Mutating a minibinder against a bacterial PIN family toxin

The target is a putative PIN family toxin from a bacterial toxin-antitoxin system.

Target sequence: MKIVLDTNVFISGIFWSGPPYQILKAWQQRKIELIVSQEILNEYDHVSKALSEKYPAIDLSPFIELLTIHAELCVPEKLKEPISRDPDDDKFIACALSAKIKIIVTGDKDLLSVSGYQGINIMKPSSFVKKGYF

Starting binder: HIDYAELTKQMEGMTLEESHDFVKELVDKARAKHPDDKDLDLVENMLDEIEDNPDLSPEEMEQAFNFILQVIAYLEQ

Every structure described here, and every gain, loss or tie in binding, is computed rather than measured.

Following V23A+N53T, the complex shows better predicted binding than with the starting binder. Binder position 23, in helix 2, makes no lasting contact with the target in either form. In the loop after helix 3, N53 only grazes target P19 and S126, whereas T53 rests against P19. Threonine's methyl group suits a nonpolar proline ring and may explain the gain, although V23A could contribute indirectly. This mutant becomes the incumbent, the design on which new mutants are built and against which they are judged.

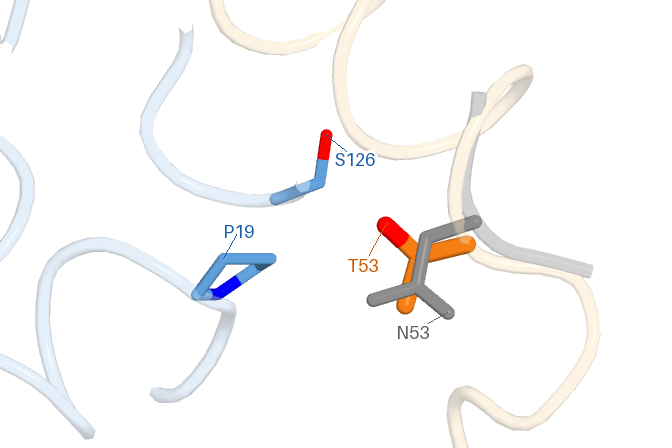
N53T beside target P19 and S126, with the old side chain gray, the new one orange and target residues blue. The close-ups each come from a single predicted structure, whose polar contacts are dashed; a bond that most other predictions lack is treated as absent in the text.

Per the model, N45D+E60R probably impairs recognition of the target. In helix 3, D45 lies against target G107 as N45 did. In helix 4, R60 keeps the backbone hydrogen bond to target W16 and adds a bond to the backbone of target S17, but binder M46 loses target F15. That lost packing, or the new charge at either position, may outweigh the added bond.

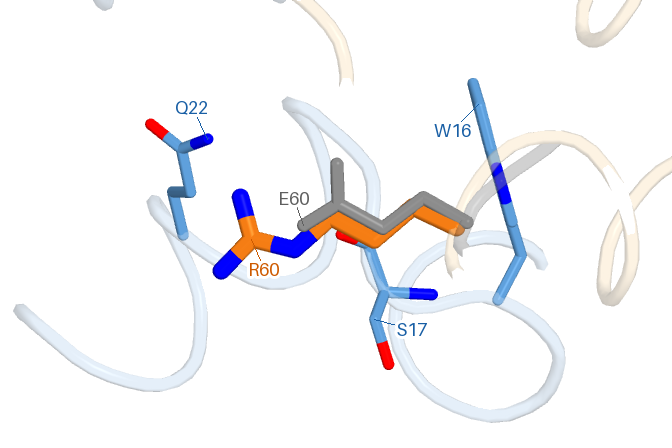
E60R with target W16, S17 and Q22.

Predicted binding by M46Y+E49V trails far behind that of the incumbent, and the mutant cannot be placed reliably on the target. In the incumbent's helix 3, M46 lies against target F15 and W16, while E49 touches target W16, P125 and S126 and hydrogen-bonds to both the backbone and side chain of that serine. Valine cannot supply those side-chain bonds, and a rigid tyrosine may fit poorly where flexible methionine sat.

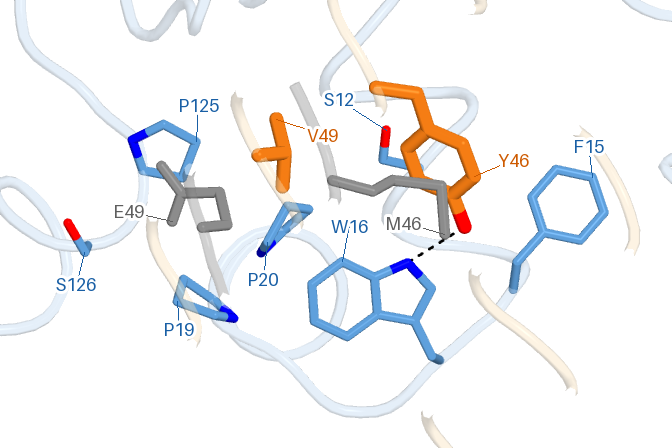
M46Y+E49V with target F15, W16, P125, S126 and their neighbors.

Should the binder carry D39W+A64M, its affinity is expected to fall sharply. No dependable bound structure emerges. D39, in helix 3, normally forms a salt bridge with target K54 and a hydrogen bond to target Y55, and tryptophan removes its charge. In helix 4, methionine may also crowd target W16, which the small A64 already touches.

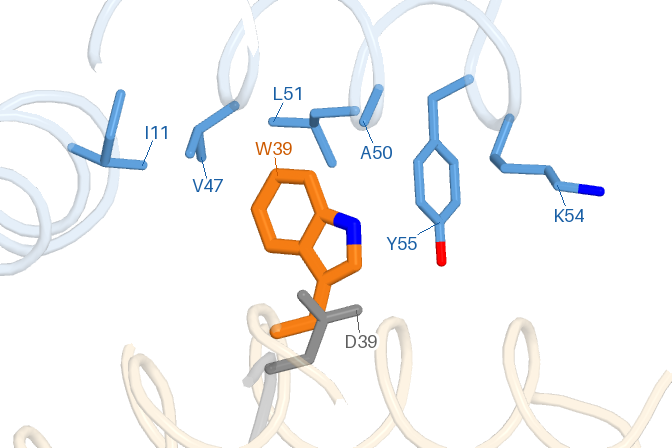
D39W with target L51, K54, Y55 and their neighbors.

For E49L+Y74T, the computed binding outlook is strongly negative. L49 lies against target W16, P20 and P125 but gives up the hydrogen bonds to target S126. In helix 4, Y74 covers target K54 and Y55, whereas the short T74 scarcely reaches Y55. Binder N45 also loses target G107, and binder D52 loses its backbone bond to target K130. Nonpolar contact at 49 may be a poor substitute for hydrogen bonding, though the missing ring at 74 could matter as much.

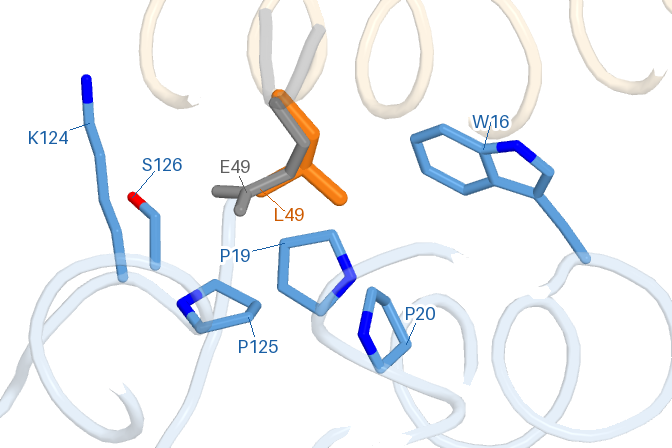
E49L with target W16, P20, P125 and S126.

Following E49Q+D52P, the complex shows severely impaired binding in the model, with no trustworthy arrangement of the two chains. Glutamine keeps the shape of E49 but drops its charge. Proline removes the carboxylate that D52 pairs with target K124 and, lacking a backbone NH, may distort the end of helix 3. The two effects cannot be separated.

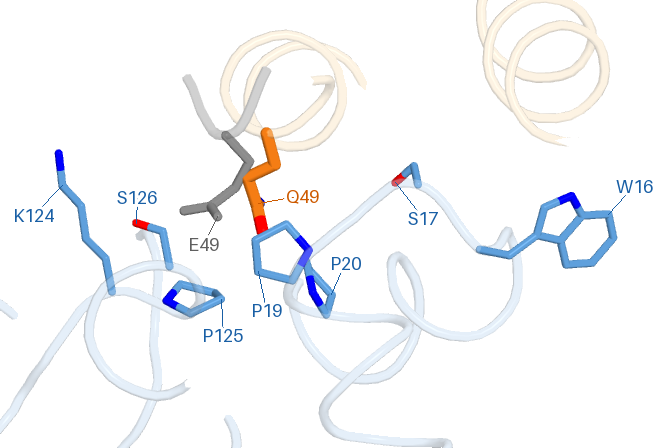
E49Q with target W16, K124, P125 and S126.

Per the model, E60Q+F67Q probably leaves recognition of the target about the same. Q60 exchanges the backbone bond to target W16 for a bond to the backbone of target S17. F67, in helix 4, touches target F15, Y55 and I58; Q67 keeps only F15 but hydrogen-bonds to its backbone. Binder L42 gains target I11 and binder V71 gains target F15, while binder E49 loses target W16. Gains and losses seem to cancel, and the incumbent stays.

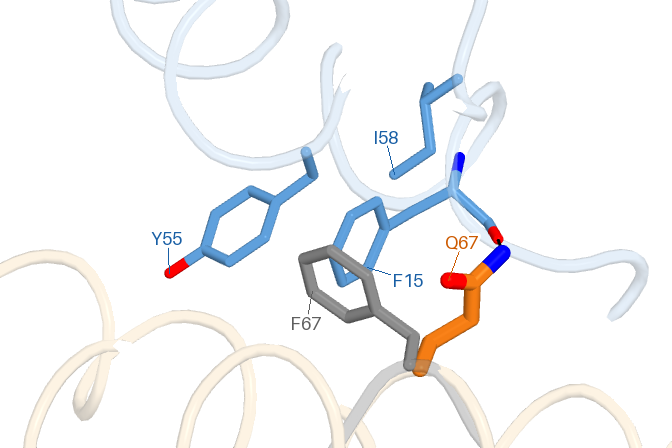
F67Q with target F15, Y55 and I58.

Modelled binding by L42N+T53A falls far short of the incumbent's, and its position on the target is uncertain. L42, in helix 3, sits against target N8, S12 and F15, a partly nonpolar surface that asparagine would probably cover less well. Alanine at 53 also trims the side chain that meets target P19.

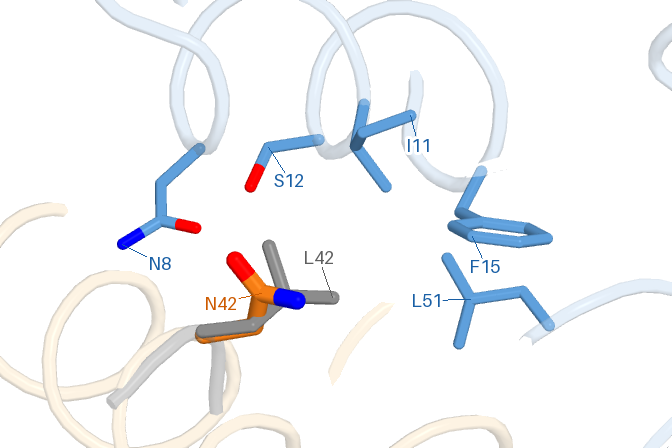
L42N with target N8, I11, S12, F15 and L51.

Should the binder carry E6K+L56K, its affinity is predicted to fall. Binder position 6, in helix 1, has no stable target contact before or after. Loop residue L56 only brushes target W16, G18 and P19, while K56 bonds to the backbone of target S17. Elsewhere, binder E49 gains target P20 but loses its bonds to target S126, which now bonds to binder D52, and binder L42 trades target F15 for I11. The new loop bond may come at the price of a poorer fit along helix 3.

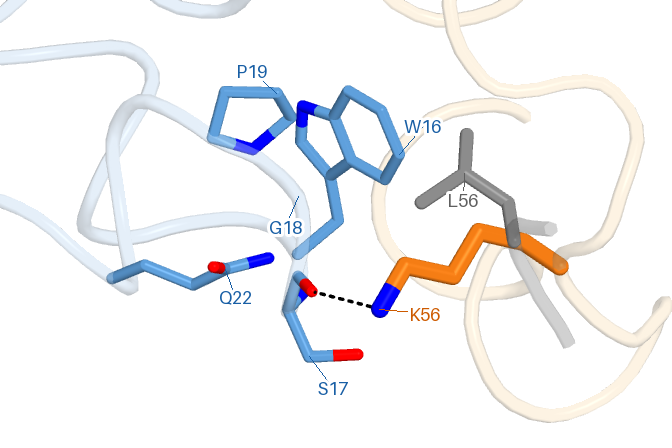
L56K with target W16, S17, G18 and P19.

For E49M+I50D, the predicted outlook is very poor, and no reliable complex results. Methionine cannot reproduce the bonds from E49 to target S126. Its helix 3 neighbor I50 rests on target W16, and an aspartate there would put a charge against a largely nonpolar ring, which is probably costly.

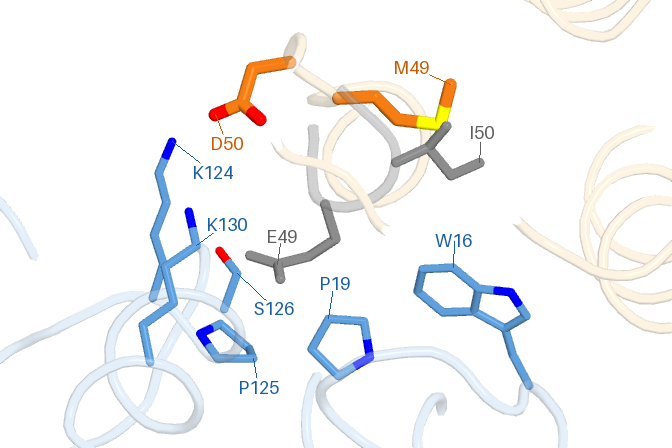
E49M+I50D overlaid on the incumbent's pose, with target W16, P125 and S126.

Following D39N+E60L, computed binding is greatly impaired, and the binder has no well-defined placement. Asparagine is close to D39 in size but cannot form the salt bridge to target K54, which suggests that charge matters here. Leucine, however, also replaces a polar side chain beside target S17 and may share the blame.

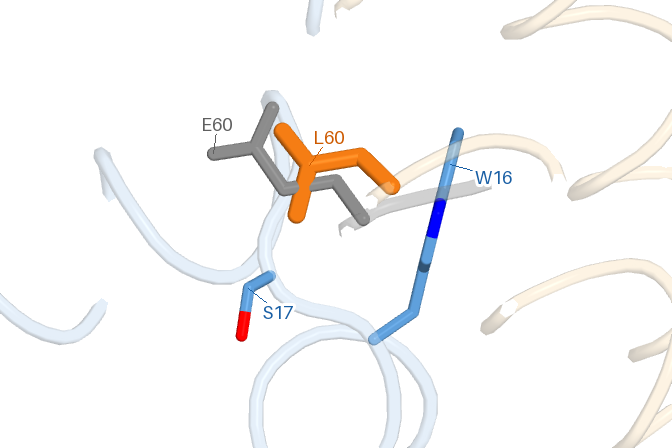
E60L with target W16 and S17.

Per the model, N45V+I50K probably impairs recognition severely. V45 only skims target N8 and G107, and K50 hardly meets target W16, so both mutations loosen existing contacts. Binder Q63 loses target W16 and its bond to the backbone of target S17, picking up target F15, while binder M61 gains target W16. A charged residue at 50 plausibly unsettles the packing around this tryptophan.

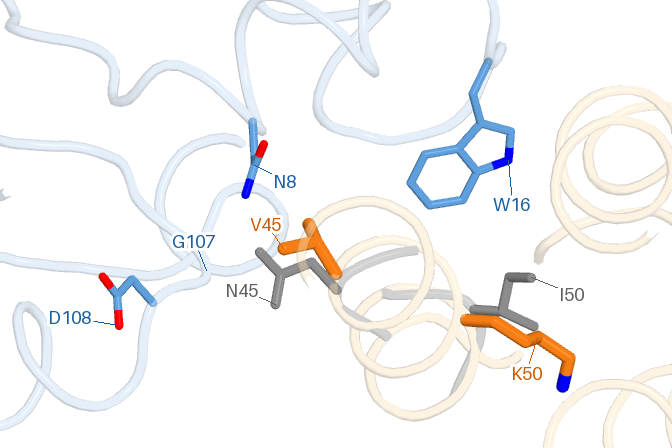
N45V+I50K with target N8, W16, G107 and D108.

Predicted binding by I50T+Q70W lags far behind that of the incumbent. T50 still touches target W16, and W70, in helix 4, touches target Y55 as Q70 did, so the direct contacts do not explain the drop. Binder M46 does lose target F15, and binder F67 loses target Y55. A hydroxyl at 50 may be unwelcome, or the bulky W70 may disturb its neighbors.

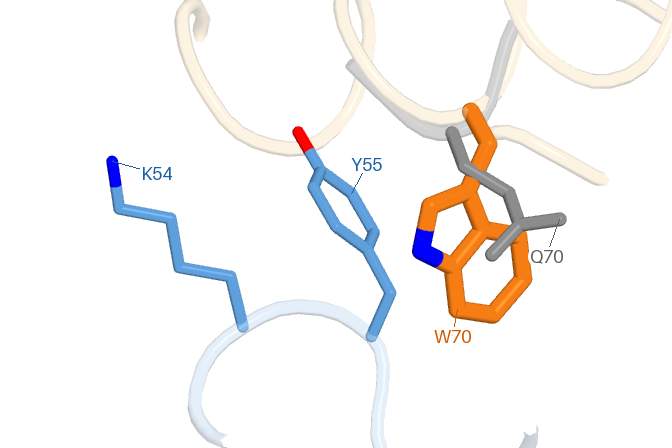
Q70W with target K54 and Y55.

Should the binder carry I50V+A64V, its affinity is expected to rise. Both positions touch target W16 before and after, one from helix 3 and the other from helix 4. One side chain shrinks as the other grows, which may make a better nonpolar seat for the ring, though neither mutation can be credited alone. Binder D39 gains packing against target Y55, and binder M46 gains target S12. The improvement comes even though binder L42 loses target F15, binder Q70 eases off target Y55, and binder D52 loses its backbone bond to target K130. Both mutations join V23A+N53T in the new incumbent.

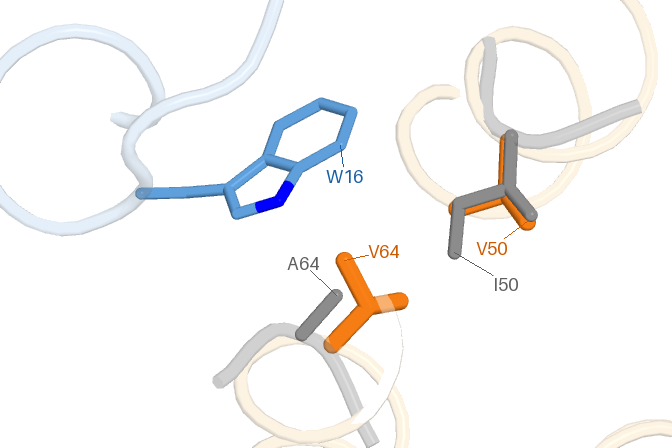
I50V+A64V with target W16.

For N45E+E51K, the modelled outlook is strongly unfavorable. E45 keeps target G107 and adds packing and a hydrogen bond to target N8, but it brings a negative charge close to target D6. Repulsion is a plausible cause, consistent with the earlier decline of the mutant containing N45D. Binder position 51 has no steady target contact in either form. Elsewhere, binder L42 leaves target L51 for I11 and S12, and binder E60 loses its backbone bond to target W16.

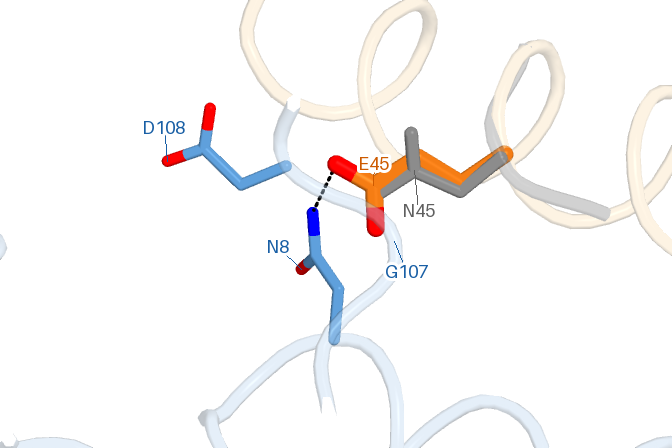
N45E with target N8, G107 and D108.

Following D39R+D41S, the complex shows much weaker predicted binding and no dependable geometry. Binder D41 only grazes target N8, so position 39 is the likelier cause. Arginine there would replace the salt bridge to target K54 with a meeting of positive charges.

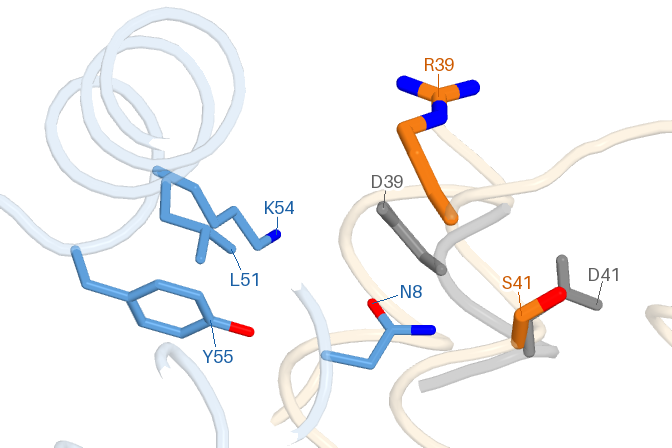
D39R+D41S with target N8, L51, K54 and Y55.

Per the model, Q70F+V71L probably weakens recognition greatly, leaving the bound structure unresolved. In the incumbent's helix 4, Q70 lightly brushes target Y55, P56 and A57, and V71 sits against target Y55. Both replacements are larger, and there may be too little room around that tyrosine, though no contacts are available to confirm it.

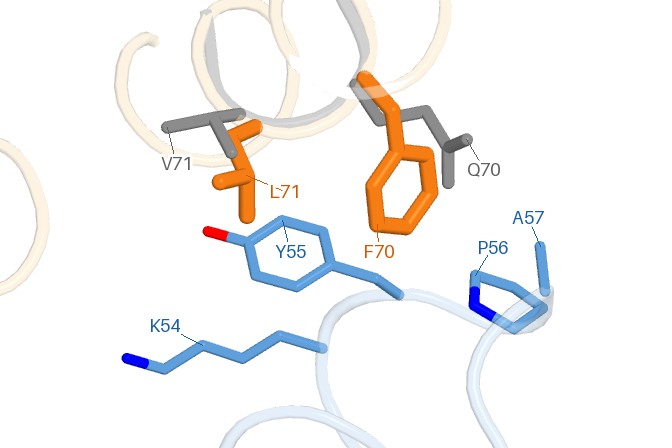
Q70F+V71L overlaid on the incumbent's pose, with target K54, Y55, P56 and A57.

The best design overall carries V23A+I50V+N53T+A64V. Its predicted binding is far better than that of the starting binder, and its interface is modelled with confidence.

Final binder: HIDYAELTKQMEGMTLEESHDFAKELVDKARAKHPDDKDLDLVENMLDEVEDTPDLSPEEMEQVFNFILQVIAYLEQ

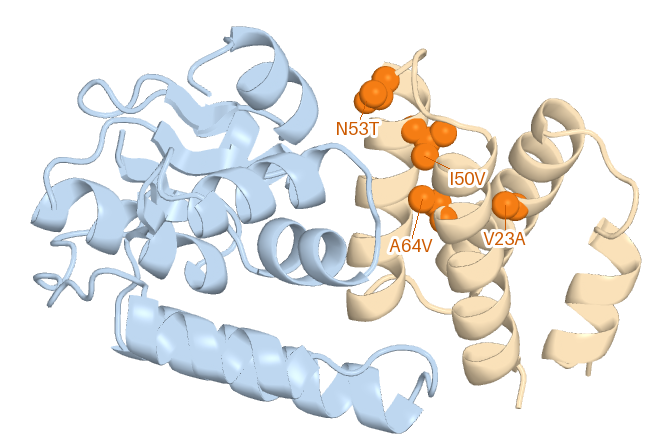
The final complex, with the target pale blue, the binder pale orange and side chains that differ from the start as orange spheres.

The predictions favor a binder that surrounds target W16 with well-fitted nonpolar side chains: methionine at 46 and valines at 50 and 64, with threonine at 53 against nearby target P19. Around this center they favor acidic anchors, with D39 meeting target K54 and Y55, E49 bonding to target S126, and D52 pairing with target K124. Binder L42 and a neutral N45 complete the helix 3 face, and binder E60 and Q63 hydrogen-bond to the target's W16–S17 loop. Binder F67, V71 and Y74 cover target Y55, although glutamine at 67 is tolerated alongside E60Q.

The predictions disfavor mutants that remove an acidic anchor, put a polar or charged residue at binder position 50, make 42 polar, place an acid at 45, shorten 74, or add bulk at 70 and 71. Because the mutations all come in pairs, each preference at a single position remains an inference.